Researcher: The target is a cell wall assembly protein from Bacillota: MEIIQNSILNPPSDERIIKIENYSHVKFPTAFIEFIKKSNGGIPVTNKFILSQNECVVERFLCILDNPKESELGDYDISVVLTQLDERLTDNGELIGDELIPFGALFGGDFVCLDYTVSQEPTICIWYHEESEELAPVIEKIADNINEFFEMLSE

The starting design is an 88-residue minibinder: SEYDGMTPEAKVAALRAVRADLLARQKEAENSGDLSAKNAKYLANIRRILGMVDDAFKLFALPNTAETLRRKAREFERIMFFYMVLIL

Modelled complex:
Amino acid sequence: MEIIQNSILNPPSDERIIKIENYSHVKFPTAFIEFIKKSNGGIPVTNKFILSQNECVVERFLCILDNPKESELGDYDISVVLTQLDERLTDNGELIGDELIPFGALFGGDFVCLDYTVSQEPTICIWYHEESEELAPVIEKIADNINEFFEMLSE
Amino acid sequence: SEYDGMTPEAKVAALRAVRADLLARQKEAENSGDLSAKNAKYLANIRRILGMVDDAFKLFALPNTAETLRRKAREFERIMFFYMVLIL
């Protein structure tokens, strides 16, 4: 996977990462944390993947910013996205956290997410947020883990 | 959770403080004369969080059961997260 170098933002603090984990009641995979720290908010050159014979295109990866309001990319901050889409991120009203953690924005307005709906070891899914209703997300599995997802990306 | 040490009463007191701060921010933004889309979005977010706080007061008025304590804790957690995102 190749990322446009001048699109990469400063790495987030550990404290900011932990804040999102605590709110969502999840633990991010080490590979995901390493990716965010290396390539925060980066635009992939290898930005395409095939799902069910459809081509999906990653616009950019979401970011974790210490001060989203001070950034032109604040609307791509994971915490900001979570607060905008909160009630559509789980189909289980008994859960106390978010089951879907968006980390990539697709052209067309959908998201690639860490999917915690089954276990604390997340799979990767596309979230069709415009087709989703309150507490009823419409999702489709992409990969078993984030490294497999990154391997699917091509030019 | 970072809030596990707070009593329901302490959470209500914190929600009152958040509400007071949001009302002050709302008044300042409304009186600024700023008609930009950015200020409109900020005001919309303030109104949403004020609504969440007002609904939370109704939830906190319910008797403490295992279920309502869990719901109170989660709603407080949501409000504090939304509030943090607003002011950052």
């Amino acid at each position: 996977m190749e990322i446009i170098q001048n699109s990469i933002l400063n790495p987030p603090s550990d404290e900011r990462i932990i804040k999102i984990e605590n709110y969502s009641h999840v633990k991010f995979p080490t590979a995901f944390i390493e990716f965010i720290k290396k390539s925060n908010g980066g635009i992939p050159v290898t930005n395409k993947f095939i799902l069910s014979q459809n081509e999906c295109v990653v616009e950019r990866f979401l970011c974790i910013l210490d001060n989203p309001k001070e950034s032109e990319l604040g609307d791509y901050d994971i915490s900001v996205v979570l607060t905008q889409l909160d009630e559509r991120l789980t189909d289980n009203g008994e859960l106390i956290g978010d089951e879907l953690i968006p980390f990539g924005a697709l052209f067309g307005g959908d998201f690639v997410c860490l999917d915690y709906t089954v276990s604390q070891e997340p799979t990767i899914c596309i979230w069709y947020h415009e087709e989703s209703e309150e507490l009823a997300p419409v999702i489709e599995k992409i990969a078993d883990n984030i490294n497999e997802f990154f391997e699917m990306l091509s030019e | 959770s970072e809030y596990d040490g707070m009593t329901p009463e302490a959470k209500v007191a914190a929600l009152r403080a958040v509400r007071a701060d949001l009302l002050a921010r709302q008044k300042e933004a409304e009186n600024s004369g700023d008609l930009s889309a950015k200020n409109a979005k900020y005001l919309a977010n303030i109104r949403r969080i004020l609504g969440m706080v007002d609904d939370a007061f109704k939830l906190f008025a319910l008797p403490n059961t295992a279920e309502t304590l869990r719901r109170k804790a989660r709603e407080f957690e949501r409000i504090m997260f939304f509030y943090m995102v607003l002011i950052l």

Where do they meet?

Modeller: All structures and binding changes here are computed predictions, unconfirmed by measurement. The binder's third helix lies across target Tyr23 and a helical stretch containing Ser79, Val80, Leu82 and Thr83. Around this patch, the target offers acidic Asp75, Asp86, Glu94 and Asp98, and basic Lys19 and Lys69. Each variant is compared with the baseline, the best design so far.

Researcher: What about Val85 to Tyr with Ile87 to Asp, in helix 3?

Modeller: Val85 rests against target Ser79, Val80 and Thr83, while Ile87 only grazes Lys69. The variant greatly underperforms in silico, with no reliable binding pose. Tyrosine may be too bulky here, though the aspartate could also contribute.

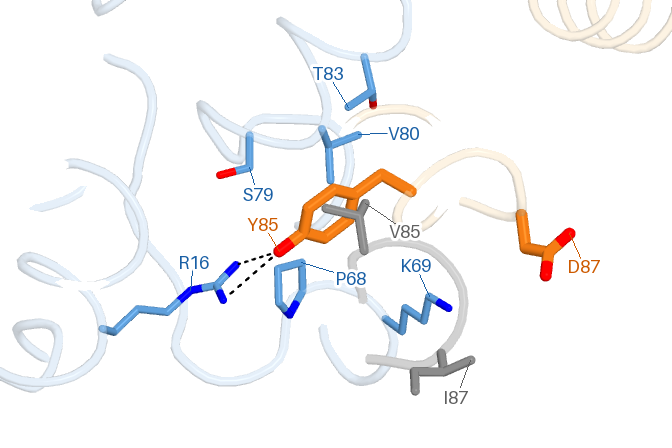
Val85 to Tyr and Ile87 to Asp near target Lys69, Ser79, Val80 and Thr83, with old side chains gray, new ones orange and target residues blue. Only one of the repeated predictions is pictured each time, with dashes for its possible hydrogen bonds; the description keeps to bonds found in a majority of the models.

Researcher: And Phe81 to Asp, on the same helix?

Modeller: Phe81 nestles among target Tyr23, Ser79, Leu82 and Thr83. This replacement is expected to reduce affinity sharply. No dependable pose emerges, plausibly because a small charged group cannot replace a ring on a largely nonpolar surface.

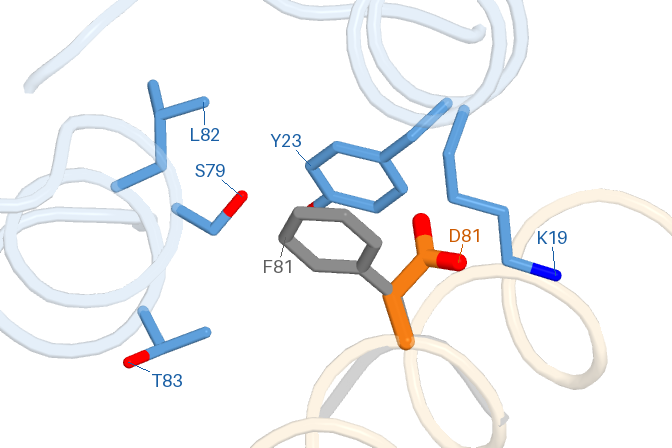
Phe81 to Asp, overlaid on the earlier pose beside target Tyr23, Ser79, Leu82 and Thr83.

Researcher: How does Arg71 to Leu with Met84 to Glu fare?

Modeller: Both lie in helix 3, where Arg71 has no stable target contact and Met84 leans on target Lys19. The variant is superior by the score and becomes the baseline. Glu84 forms a salt bridge with Lys19, while Leu71 finds no steady partner. Binder Leu86 trades its backbone hydrogen bond to target Lys69 for packing against Thr83. The charge pair is a likely explanation, but neither replacement is isolated.

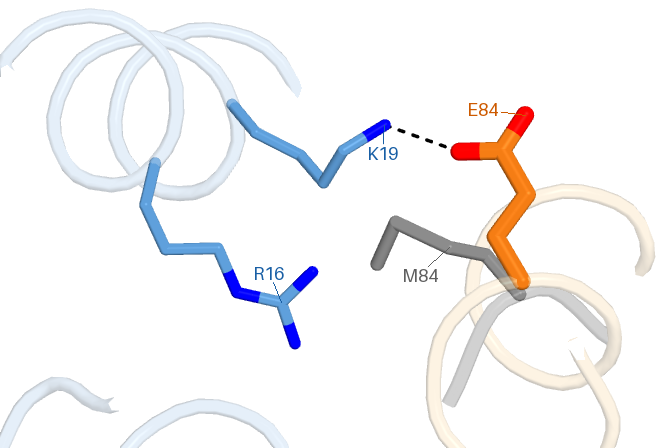
Met84 to Glu beside target Arg16 and Lys19.

Researcher: What does Phe81 to Thr do?

Modeller: It removes the ring from target Tyr23, Ser79, Leu82 and Thr83, and the result is far inferior by the score. Again the binder cannot be placed with confidence. Threonine is neutral, so losing the ring, rather than just adding charge, seems the shared problem.

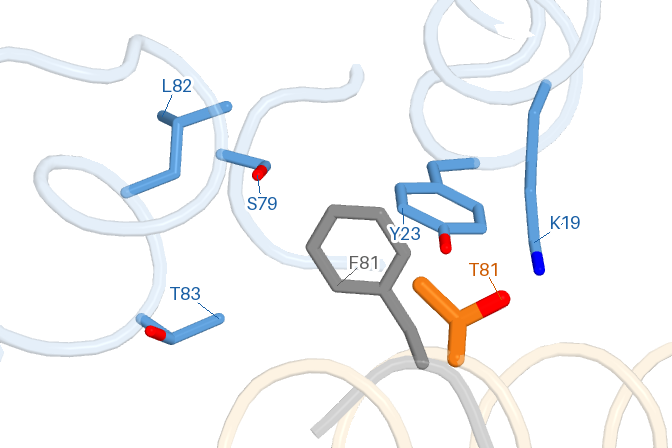
Phe81 to Thr near target Tyr23, Ser79, Leu82 and Thr83.

Researcher: And Phe81 to Ile?

Modeller: Starting from those same ring contacts, this variant underperforms heavily in silico. Ile81 reaches only target Tyr23 and the pose shifts, with binder Glu84 engaging Tyr23 and Arg74 hydrogen bonding to the target's Asp91 backbone. Hydrophobicity alone appears insufficient without the broad, flat ring.

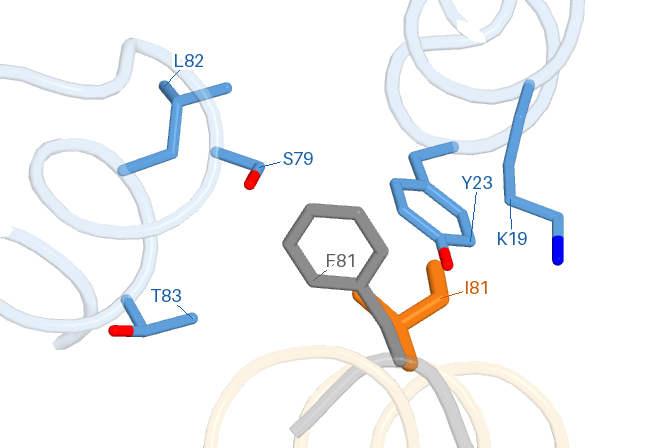
Phe81 to Ile near target Tyr23, Ser79, Leu82 and Thr83.

Researcher: What happens with Ser1 to Gln and Arg78 to Ser?

Modeller: Ser1, in the opening loop, brushes target His25, and Arg78 in helix 3 forms a salt bridge with target Asp86. The pair is expected to reduce affinity greatly. Gln1 and Ser78 merely skim target Asn22 and Tyr23, respectively. Binder Phe81 and Leu86 lose some packing, and binder Arg25 approaches the like-charged target Lys69. The missing salt bridge probably matters, though Gln1 cannot be excluded.

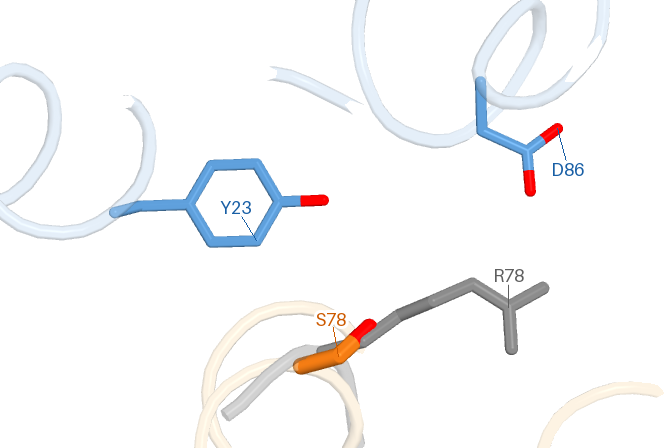
Arg78 to Ser beside target Tyr23 and Asp86.

Researcher: How about Leu88 to Val, at the binder's tail?

Modeller: In the baseline, this loop residue has only glancing contact with target Lys69. The variant outperforms in silico and is carried forward. Val88 makes a backbone hydrogen bond to Lys69, as Leu88 does in the starting design. The smaller side chain may help indirectly, by letting the tail settle against the target.

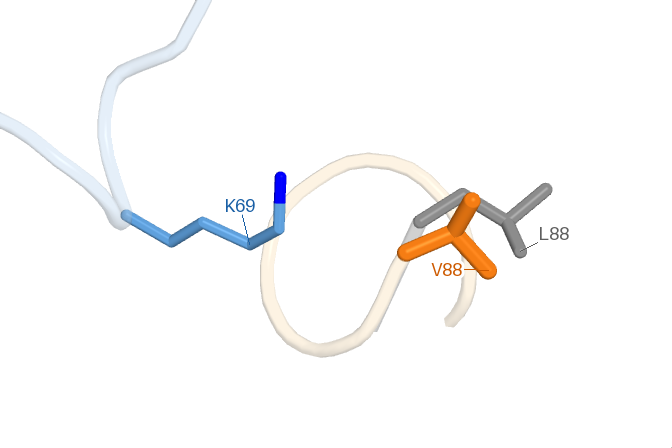
Leu88 to Val beside target Lys69.

Researcher: And Arg78 to Asn with Phe82 to Ile, both in helix 3?

Modeller: Arg78 pairs with target Asp86 and now lies against Ile96, while Phe82 covers target Thr83 and Asp86. By the score, the variant is far inferior. Asn78 hydrogen bonds to target Tyr23, Ile82 keeps only Thr83, and binder Arg70 and Leu71 lose the contacts they have with target Glu94 in this baseline. That again suggests a need for a long, positive side chain at 78, although Ile82 may share responsibility.

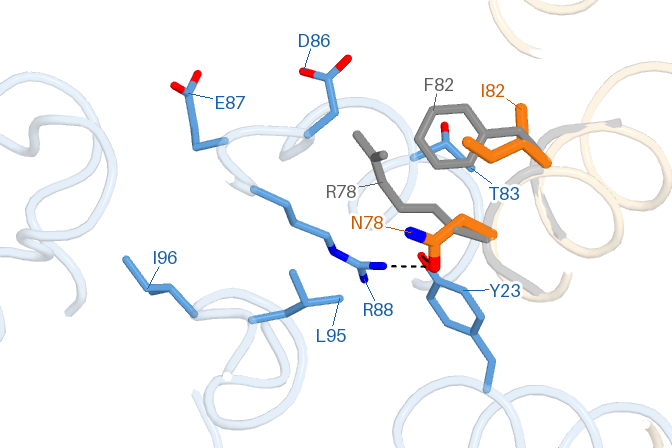
Arg78 to Asn and Phe82 to Ile near target Tyr23, Thr83, Asp86 and Ile96.

Researcher: What about Leu71 to Val with Leu86 to Phe?

Modeller: From helix 3, Leu71 touches target Glu94, and Leu86 sits against Val80 and Thr83. The combination underperforms by a wide margin in silico. Val71 has no lasting contact, whereas Phe86 keeps both partners. Binder Glu84 gains a salt bridge to target Arg16, but contacts with target Ile96 and Leu82 disappear. Either replacement could be disturbing how the helix sits.

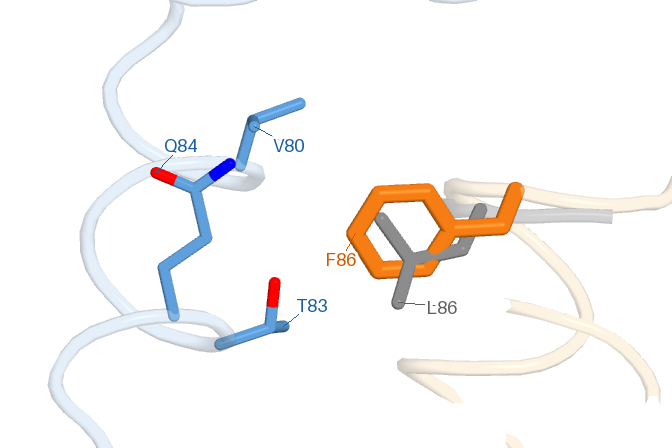
Leu86 to Phe near target Val80, Thr83 and Gln84.

Researcher: What comes of Arg74 to Asn with Phe82 to Tyr?

Modeller: Arg74, in helix 3, hydrogen bonds to the target backbone at Tyr23 and Ile96, lies against Tyr23 and His25, and forms a salt bridge with Asp98. Phe82 covers target Thr83 and Asp86. The variant is expected to reduce affinity. Asn74 bonds to the target's Glu94 backbone and touches Ile96, while Tyr82 keeps Thr83 and hydrogen bonds to Asp86. Binder Glu77 loses its bond to target His25. Dismantling the arginine's network is a plausible cause, though this pair cannot separate the effects.

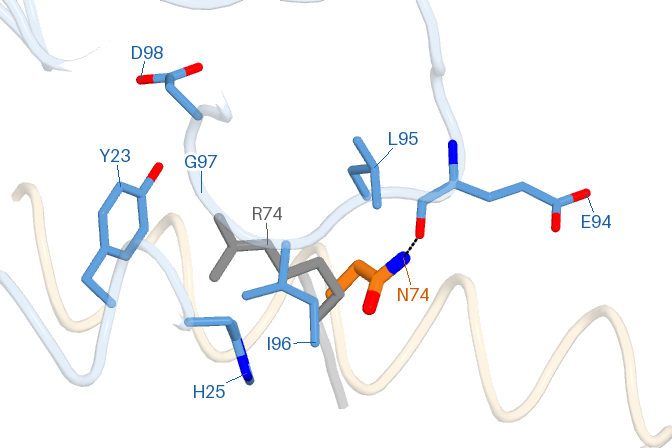
Arg74 to Asn among target Tyr23, His25, Glu94, Ile96 and Asp98.

Researcher: And Phe82 to Ser with Leu86 to His?

Modeller: Both original residues touch target Thr83, with Phe82 also reaching Asp86 and Leu86 reaching Val80. This variant is inferior by the score. Ser82 scarcely meets Thr83, while His86 keeps Val80 and hydrogen bonds to Thr83. Binder Arg48 loses its links to target Thr83 and Asp86. The lost packing and links may outweigh the new polar contacts.

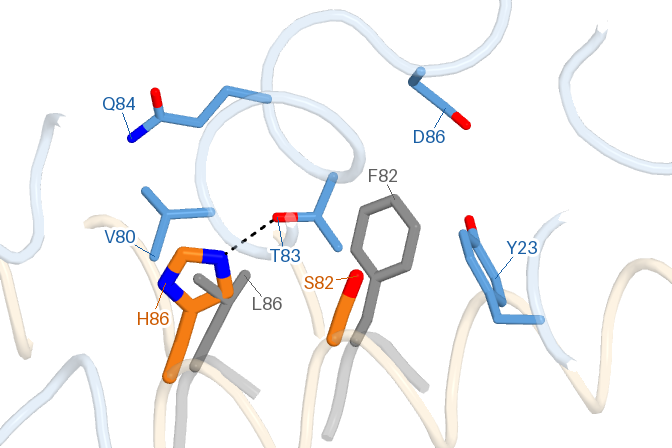
Leu86 to His and Phe82 to Ser near target Val80, Thr83 and Asp86.

Researcher: What does Leu86 to Phe do alone?

Modeller: It exchanges the leucine lying on target Val80 and Thr83, and is expected to reduce affinity substantially. Phe86 retains both contacts, but binder Phe81 loses target Leu82. So this replacement is costly even without Val71. Its bulk may nudge the helix, although the contacts hardly explain so large a drop.

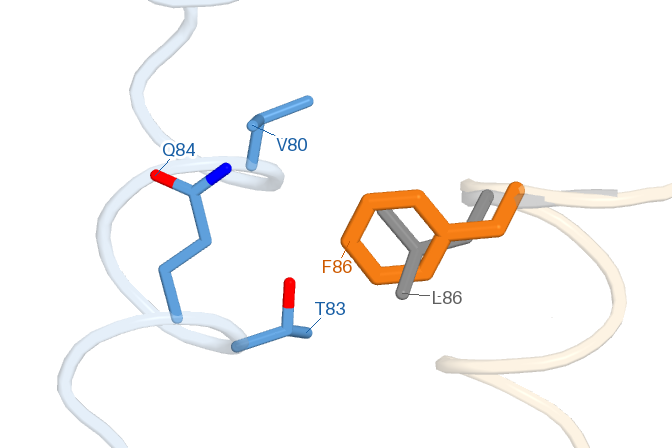
Leu86 to Phe beside target Val80, Thr83 and Gln84.

Researcher: And Phe81 to Ile, now that the baseline carries Val88?

Modeller: Here Phe81 contacts target Lys19 as well as Tyr23, Ser79, Leu82 and Thr83. In silico, the variant again underperforms severely. Ile81 retains only Tyr23, and binder Arg74 loses its bond to that residue's backbone. Binder Glu84 and Val85 gain Tyr23 contacts, which apparently cannot make up for the ring.

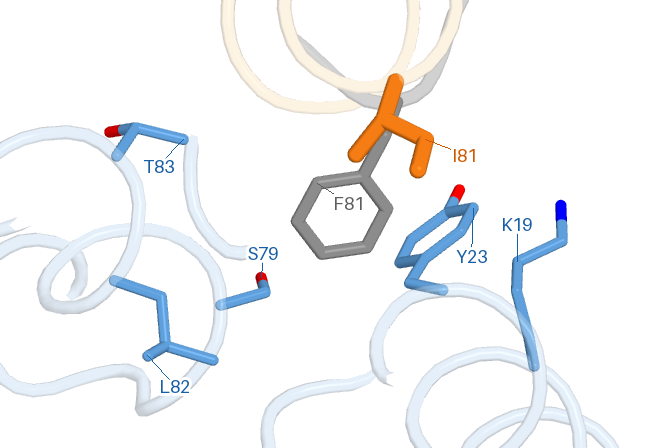
Phe81 to Ile among target Lys19, Tyr23, Ser79, Leu82 and Thr83.

Researcher: What about the binder's Arg16 to Glu with Phe82 to Tyr?

Modeller: Arg16, in helix 1, has no consistent target contact, and Phe82 rests on target Thr83 and Asp86. The pair is expected to enhance affinity and becomes the baseline. Tyr82 preserves both contacts and adds a hydrogen bond to Asp86, while Glu16 has no steady partner. The added hydroxyl is a likely contributor, which would point to Asn74 as the liability in the earlier Tyr82 variant. An indirect effect of Glu16 remains possible.

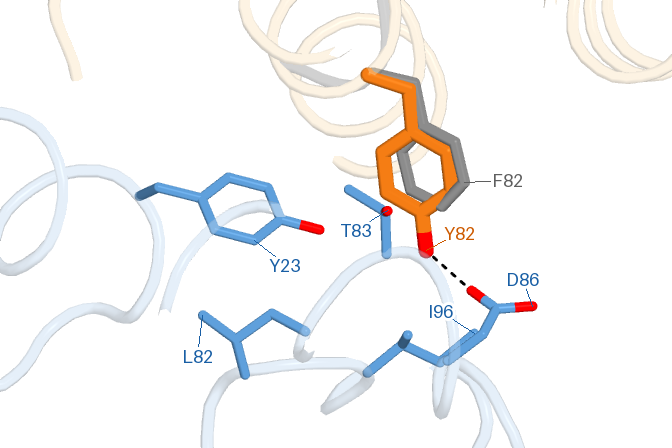
Phe82 to Tyr near target Thr83 and Asp86.

Researcher: How does Arg74 to Trp with Ile87 to Gln fare?

Modeller: Arg74 holds its network with target Tyr23, His25, Ile96 and Asp98, and Ile87 grazes Lys69. The variant is far inferior by the score. Trp74 only brushes target Gly93 and Ile96, and Gln87 remains marginal. Binder Glu84 gains links to target Arg16 and Lys69, but Val85 and Leu86 lose target Val80. Tryptophan, like asparagine, probably cannot supply arginine's charge and hydrogen bonds, though neither is tested alone.

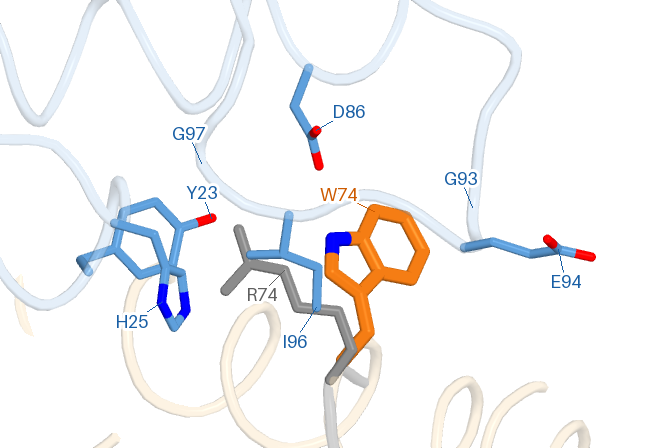
Arg74 to Trp near target Tyr23, His25, Gly93 and Ile96.

Researcher: Which design is best overall?

Modeller: The one combining Arg16 to Glu, Arg71 to Leu, Phe82 to Tyr, Met84 to Glu and Leu88 to Val. It greatly outperforms the start in silico, with a confidently predicted interface. Its sequence is: SEYDGMTPEAKVAALEAVRADLLARQKEAENSGDLSAKNAKYLANIRRILGMVDDAFKLFALPNTAETLRLKAREFERIMFYYEVLIV

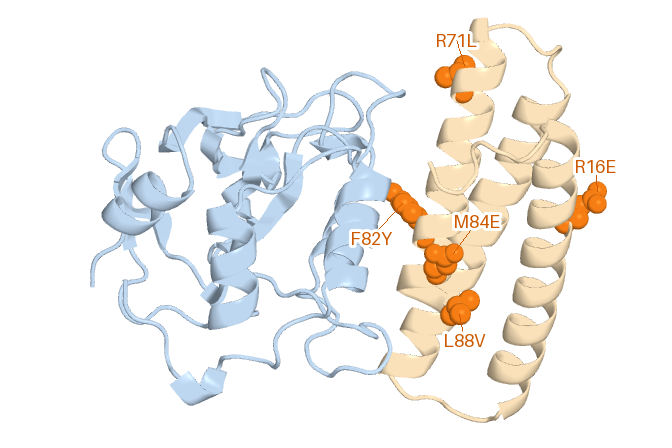
The final complex, with the target pale blue, the binder pale orange and side chains that differ from the start as orange spheres.

Researcher: What does this target want from a binder?

Modeller: The predictions favor a helix with phenylalanine at 81, spanning target Tyr23, Ser79 and Thr83, beside aliphatic Val85 and Leu86 over target Val80. At 82 they favor an aromatic ring, with tyrosine able to bond to target Asp86.

Around that core, they favor complementary charges: binder Arg74 for target Asp98 and the nearby backbone, Arg78 for Asp86, and Glu84 for Lys19. Binder Lys41, Arg48 and Arg70 also form modelled salt bridges, though no variant tests them. At the tail, valine is preferred to leucine.

They disfavor aspartate, threonine or isoleucine at 81 and phenylalanine at 86. Paired replacements also argue, less directly, against a bulky residue at 85, losing the ring at 82, or giving up arginine at 74 or 78.